# Fitting a nanobody to a DinB-like domain

A surface that mixes polar and hydrophobic groups poses a chemical problem: a binder must cover the nonpolar side chains while replacing the hydrogen bonds that buried polar groups would otherwise make with water. The target here, a DinB-like domain-containing protein from Paenibacillaceae, presents such a surface, built from helices and adjoining loops. All structures below are computed, and every gain, loss or tie is a calculated estimate, not a measurement.

Target sequence: MSDPFIFNLMGTARQNIAKLMDNVAVEQRAIVPQGFNNNLHWQIGHIVTVAERLTYSLRGEPSQLPGEYMLFFNTGTKPADWTSEPPAWEDILAVMESQLIRIRDVFGERLDEGLANHNNFAGAKTFRNLLELNVAHENSHVGMINAMIRVLKQS

Starting nanobody: QVQLVESGGSLVQPGGSLRLSCAASGRITDEMLIGWFRQAPGKEREFVAAILWLIGFTNYADSAKGRFTLSRDNTKNTVYLQMNSLKPDDTAVYYCAAKNDFFSSREEKDYEYWGQGTQVTVSS

The predicted pose of the binder on its target:
Amino acid sequence: MSDPFIFNLMGTARQNIAKLMDNVAVEQRAIVPQGFNNNLHWQIGHIVTVAERLTYSLRGEPSQLPGEYMLFFNTGTKPADWTSEPPAWEDILAVMESQLIRIRDVFGERLDEGLANHNNFAGAKTFRNLLELNVAHENSHVGMINAMIRVLKQS
Amino acid sequence: QVQLVESGGSLVQPGGSLRLSCAASGRITDEMLIGWFRQAPGKEREFVAAILWLIGFTNYADSAKGRFTLSRDNTKNTVYLQMNSLKPDDTAVYYCAAKNDFFSSREEKDYEYWGQGTQVTVSS
Repeated sequence: MSDPFIFNLMGTARQNIAKLMDNVAVEQRAIVPQGFNNNLHWQIGHIVTVAERLTYSLRGEPSQLPGEYMLFFNTGTKPADWTSEPPAWEDILAVMESQLIRIRDVFGERLDEGLANHNNFAGAKTFRNLLELNVAHENSHVGMINAMIRVLKQS
Repeated sequence: QVQLVESGGSLVQPGGSLRLSCAASGRITDEMLIGWFRQAPGKEREFVAAILWLIGFTNYADSAKGRFTLSRDNTKNTVYLQMNSLKPDDTAVYYCAAKNDFFSSREEKDYEYWGQGTQVTVSS
């Protein structure tokens, strides 16, 4: 991995998630562990949905994810409110890989370009700042996923 | 289903300091954005500052930068607004507000939950 380091951080997070998900039994995907309001299926969908919002929507570009990702996985959603089947687990895992490639292709030469609107939730000023916010967000969810898996193993 | 209760508003001299608290209860989500708005007499409510519950990122209005600091106590579900170098123009009712979506912070219409407000008066 060459410059910039931020893509190494994003890649590491996605690799860690994929590795953890390889060891999740099919029946555990939808279980909401005690102490949580969501499940592992929601977690992987949420990670890609927020990453897309940070990297495309906050730049004013349309999301390249299917529209249903926002319905099921956006901030403030939870599995208890779902009224139909969410995007499939395997499709989400494929998105985790392809999305990172797209983000690298779009942002790789543009990290220091300014954002048109600096009045966002964290005062981000550049595309680099959006990726930094995404790294922080994804890794917080990696921590939650690890905790959820520990709870599920104790049942 | 979030309840917000502000406290700490009082009368203070210009140049003084004051710490406001916003205690949150109910279903607080990791990705909740909690912020402060204020309304001076005869004026529209305006954004002051917001903090993202999960990762602690903060955003401040220009009028607050350098003088106000937002922080979170993760054991008490409480957000604090430390206000220093207070001026008569800071006189207002200060409202705590919260929303489940963190992608915009400054528009009061996007906030779902509101406290009843606490009065800050900077005598002049």

Residues are numbered sequentially along each chain, not by an antibody scheme.

All three complementarity-determining regions (CDRs) of the binder meet the target. In CDR1, Glu31 hydrogen-bonds to target His46, His137 and His141. In CDR2, Leu52, Phe57 and Asn59 gather around target Phe121. In CDR3, Asp101 forms a salt bridge with target Arg53, and Phe102 and Phe103 supply aromatic surface. Each variant is made from the running best and compared with it, beginning with this design.

## The CDR3 center and the flanking loops

The substitution F102M leaves the prediction essentially unchanged. Binder Phe102 lies against target Thr75 and Phe121. Methionine keeps both, reaches target Val50 and His137, and makes a main-chain hydrogen bond with Phe121. The cost of ordering a flexible side chain may offset the added contacts, and the starting design remains the running best.

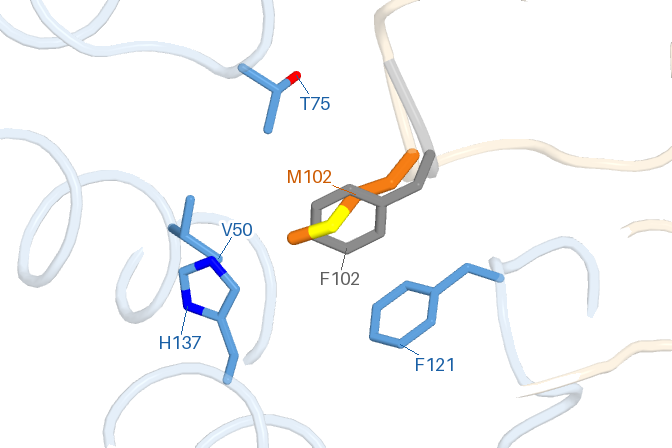
F102M, with the old side chain in gray, the new one in orange, and target Val50, Thr75, Phe121 and His137 in blue. The close-ups each come from a single predicted structure, whose polar contacts are dashed; a bond that most other predictions lack is treated as absent in the text.

L54I, in CDR2, comes out about level. Binder Leu54 rests on Ser140 and Met144 of a target helix, whereas isoleucine, which branches closer to the backbone, only grazes Met144. The lost packing appears to be worth little, and leucine stays.

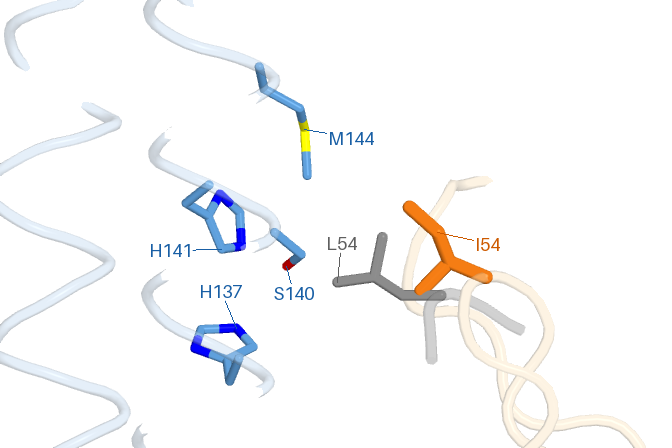
L54I beside target His137, Ser140, His141 and Met144.

The CDR1 variant R27F is predicted to bind about as well as the running best. Binder Arg27 has no consistent partner, while phenylalanine lies against target loop residues Asn37 and Lys78. Elsewhere, binder Leu33 meets target Phe121, and binder Asn59 hydrogen-bonds to that residue's backbone. A more extensive interface need not be a more favorable one, and the substitution is not kept.

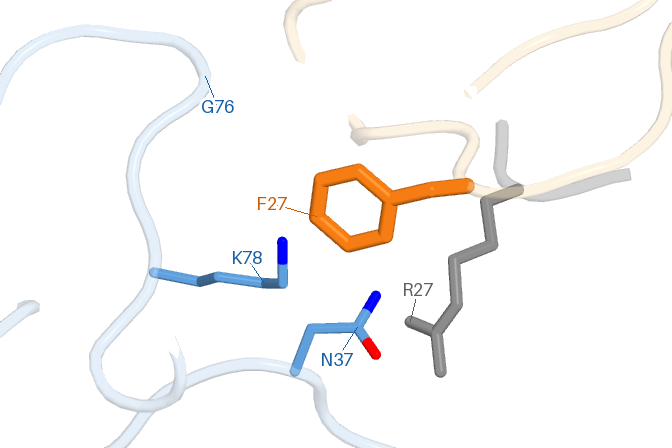
R27F with target Asn37, Gly76 and Lys78.

F102W is predicted to bind better and becomes the running best. Tryptophan preserves the phenylalanine's contacts with target Thr75 and Phe121 and extends to Val50 and His137 on the helices. Binder Asn100 now touches target Gly76, the Leu33 and Asn59 contacts seen with R27F reappear, and binder Phe57 leaves target Ala122.

Methionine reaches the same target residues without benefit, so reach alone cannot explain the gain. The likelier difference is shape: a broad, rigid indole may fill the space between loops and helices more completely, while giving up less freedom of motion.

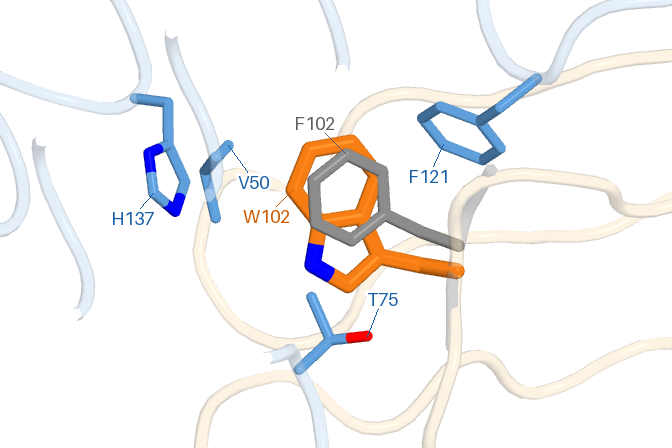
F102W among target Val50, Thr75, Phe121 and His137.

With Trp102 in place, N100E makes no appreciable difference to the score. Both asparagine and glutamate at this CDR3 position touch Gly76 in a target loop. The new carboxylate forms no salt bridge, which may be why the charge adds nothing. Asn100 is retained.

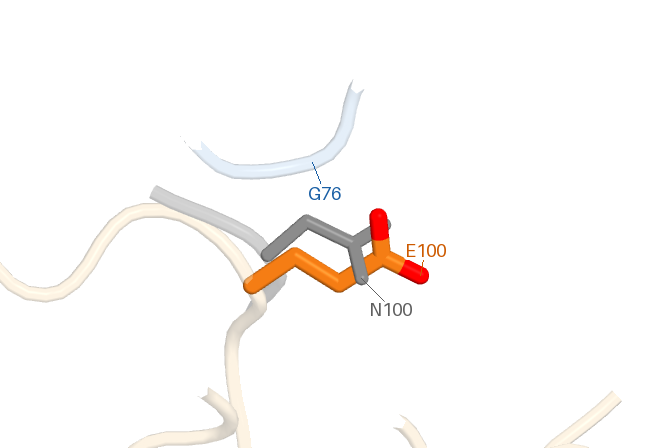
N100E next to target Gly76.

## The histidine cluster and its neighbors

E31K is predicted to bind far worse and is discarded. Binder Glu31 lies against target His46 and hydrogen-bonds to His46, His137 and His141. Lysine cannot be placed reliably in the model, so its contacts are uncertain. A carboxylate can accept hydrogen bonds from several imidazole rings at once, whereas lysine is longer, positively charged and a donor. Losing that complementarity is the probable cause of the large penalty.

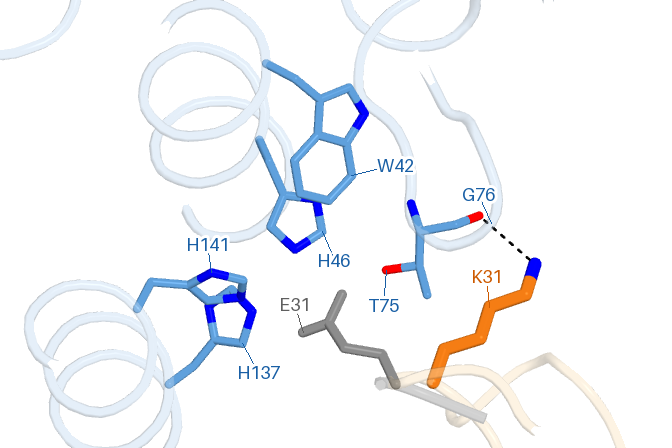
E31K with target Trp42, His46, Thr75, Gly76, His137 and His141.

L54I, now made in the Trp102 background, ties with the running best in the prediction. Here leucine and isoleucine both contact target Ser140, His141 and Met144. Together with the earlier comparison, this suggests that the helix surface is indifferent to where the side chain branches. Leu54 stays.

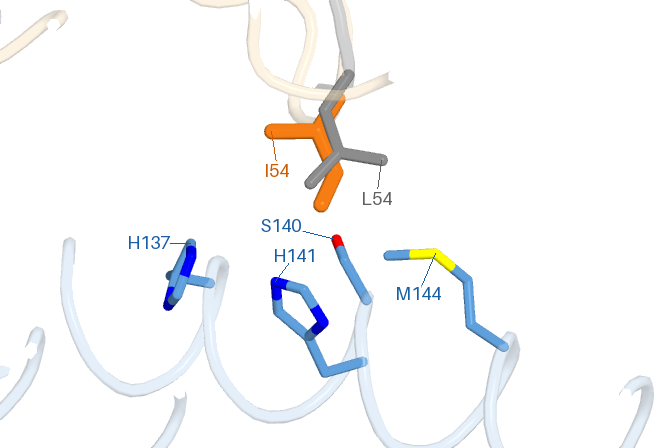
L54I in the Trp102 background, with target His137, Ser140, His141 and Met144.

## The hydrophobic helix patch and nearby loops

F103A comes out neither ahead nor behind. Binder Phe103 covers target Val50, Arg53, Leu54 and Leu58, of which alanine retains only Arg53. The surroundings adjust: binder Trp102 reaches target Leu54, and binder Phe57 and Asn59 meet target Ala122, while binder Leu33, Leu52 and Phe57 lose target Phe121. The new contacts may compensate for the lost ones, so even a well-packed ring can be dispensable. The running best keeps Phe103.

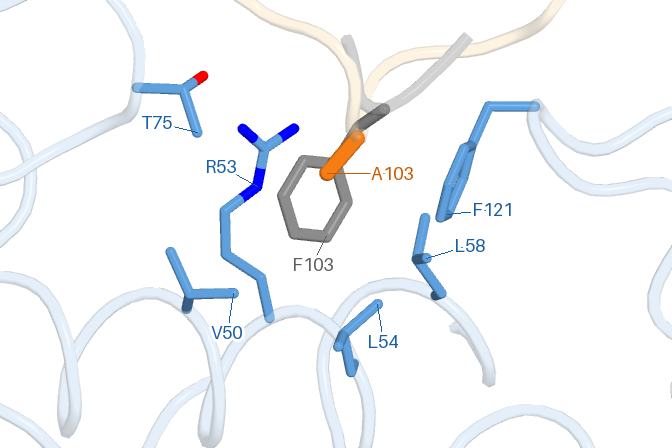
F103A with target Val50, Arg53, Leu54, Leu58, Thr75 and Phe121.

By the score, the CDR1 variant L33F is inferior. Both leucine and phenylalanine touch target Phe121, but with the larger residue present, binder Leu52 and Phe57 no longer do. New contacts from binder Glu31 to target Thr75 and from Phe57 to target Ala122 do not rescue the variant. Crowding around Phe121 is plausible, although F103A loses those same contacts without penalty, so their loss is an incomplete explanation. Leu33 is retained.

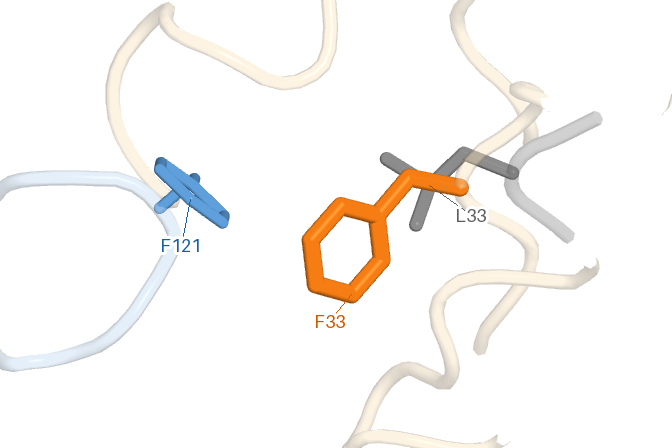
L33F beside target Phe121.

N100F yields much the same prediction as the running best and is not carried forward. The ring contacts target Gly76, just as asparagine does, and finds no further partner. An amide, an acid and an aromatic group all fare alike, suggesting that this contact asks for no particular side-chain chemistry.

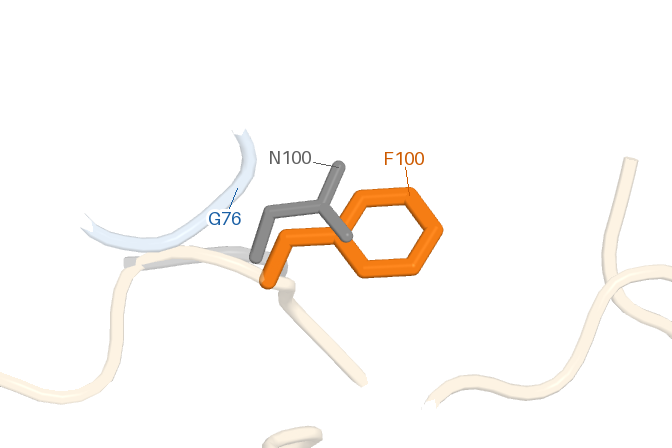
N100F next to target Gly76.

F103W comes out behind in the prediction. Like phenylalanine, tryptophan contacts target Arg53, Leu54 and Leu58, but it trades Val50 for Ser57, and neighboring binder Trp102 loses target His137. The larger ring seems to sit farther along the helix and to disturb its neighbor's fit. The same exchange can thus have opposite effects at adjacent positions, and Phe103 stays.

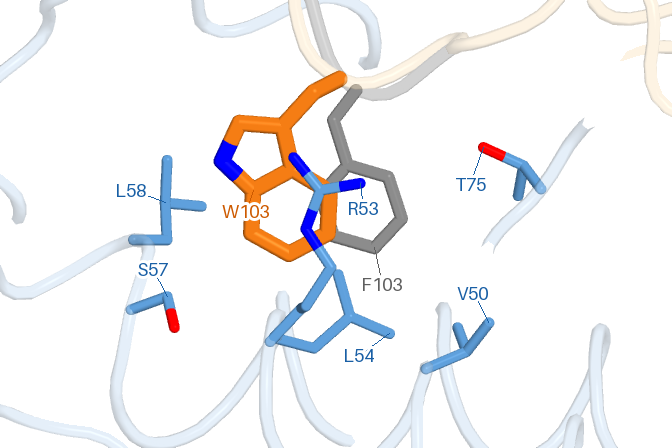
F103W with target Val50, Arg53, Leu54, Ser57, Leu58 and Thr75.

F103G is far inferior by the score and is set aside. Glycine gives up all of the ring's packing on the helical patch, and binder Phe57 loses target Phe121. In exchange come a main-chain hydrogen bond from Gly103 to Phe121 and a hydrogen bond from binder Ser104 to target Asn119. Since alanine is tolerated, the missing ring cannot be the whole cause. Glycine also lacks a beta carbon, which may both remove the last foothold on Arg53 and loosen the loop that presents binder Asp101 and Trp102.

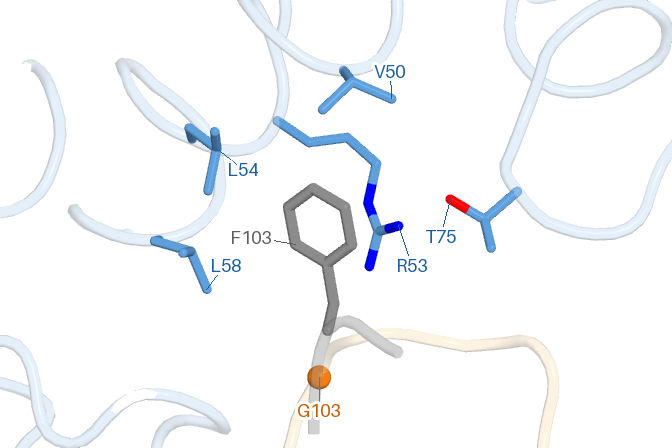
F103G with target Val50, Arg53, Leu54, Leu58 and Thr75.

## Around the target's Phe121 loop

F57V, in CDR2, comes out ahead in the prediction and joins F102W in the running best. Before the substitution, binder Phe57 spans target Phe121 and the helical residues Leu133 and Ala136. Valine confines itself to Phe121 and Ala122 on the loop. Binder Leu33 loses its contact with Phe121, and binder Asn59 its hydrogen bond to that residue's backbone. The contacts alone do not explain the improvement, though a compact hydrophobic side chain may settle against the loop with less strain.

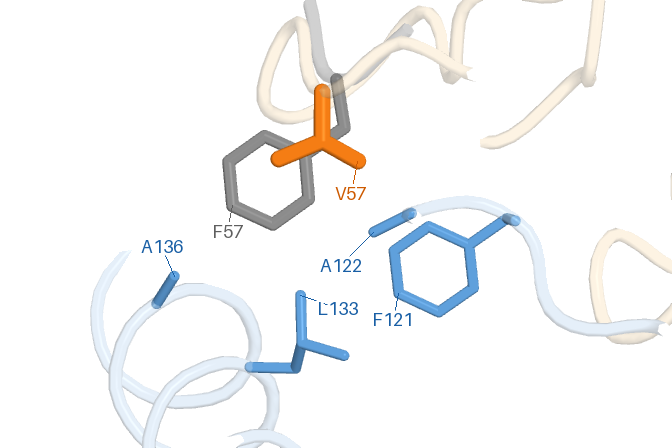
F57V with target Phe121, Ala122, Leu133 and Ala136.

The prediction is indifferent to E107D. Neither glutamate nor aspartate at this CDR3 position holds a persistent contact with the target. Shortening such a side chain while preserving its charge would be expected to matter little, and Glu107 remains.

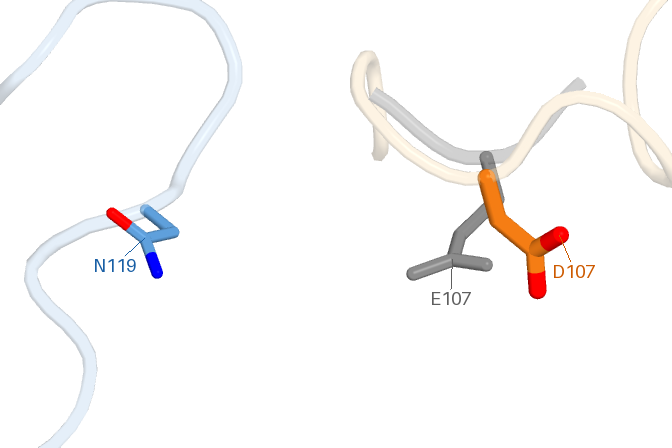
E107D shown with target Asn119.

S104V is predicted to bind worse and is not kept. Binder Ser104, in CDR3, has no regular target partner, whereas valine makes a main-chain hydrogen bond with target Phe121. Other contacts form too, including the bond from binder Asn59 to the Phe121 backbone. However, binder Leu52 and Val57 come away from Phe121, and binder Asn100 from target Gly76. A beta-branched residue may reshape CDR3 in a way that costs more than the new bonds return.

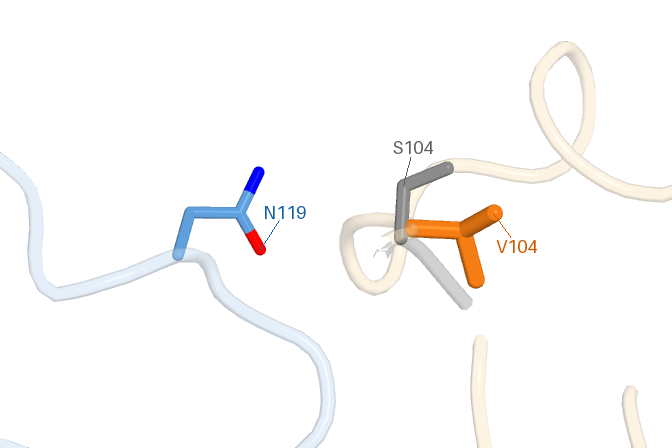
S104V shown with target Asn119.

## The interface as a whole

The best design overall carries F57V and F102W, and it is predicted to bind far better than the starting nanobody. Confidence in its modelled interface is moderate.

Final nanobody: QVQLVESGGSLVQPGGSLRLSCAASGRITDEMLIGWFRQAPGKEREFVAAILWLIGVTNYADSAKGRFTLSRDNTKNTVYLQMNSLKPDDTAVYYCAAKNDWFSSREEKDYEYWGQGTQVTVSS

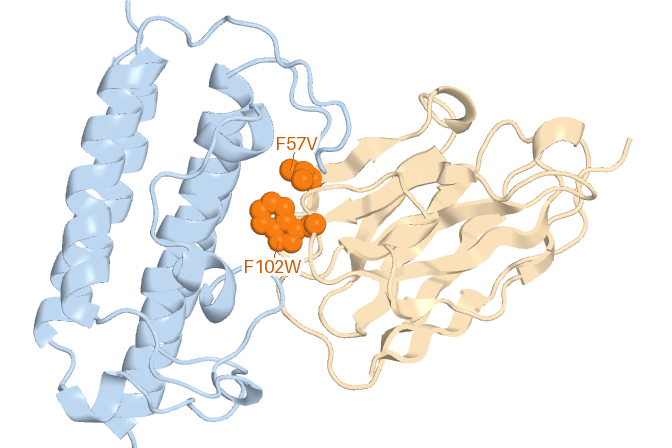
The final complex, with the target in pale blue, the binder in pale orange, and the side chains introduced by F57V and F102W as orange spheres.

The predictions favor a polar anchor beside closely fitted hydrophobic groups. Binder position 31 is best served, among the residues tried, by glutamate facing target His46, His137 and His141. Position 102 favors tryptophan, spanning target Val50, Thr75, Phe121 and His137. At position 57, compact valine is preferred to phenylalanine, and it surrounds target Phe121 together with binder Leu52, Asn59 and Ser105. Position 103 accepts phenylalanine or alanine against the helical patch. Binder Asp101 keeps its modelled salt bridge to target Arg53, although no variant tests its importance.

Binder positions 27, 54, 100 and 107 tolerate the substitutions tried but gain nothing from them. The changes to avoid, according to the predictions, are lysine at 31, glycine or tryptophan at 103, phenylalanine at 33 and valine at 104.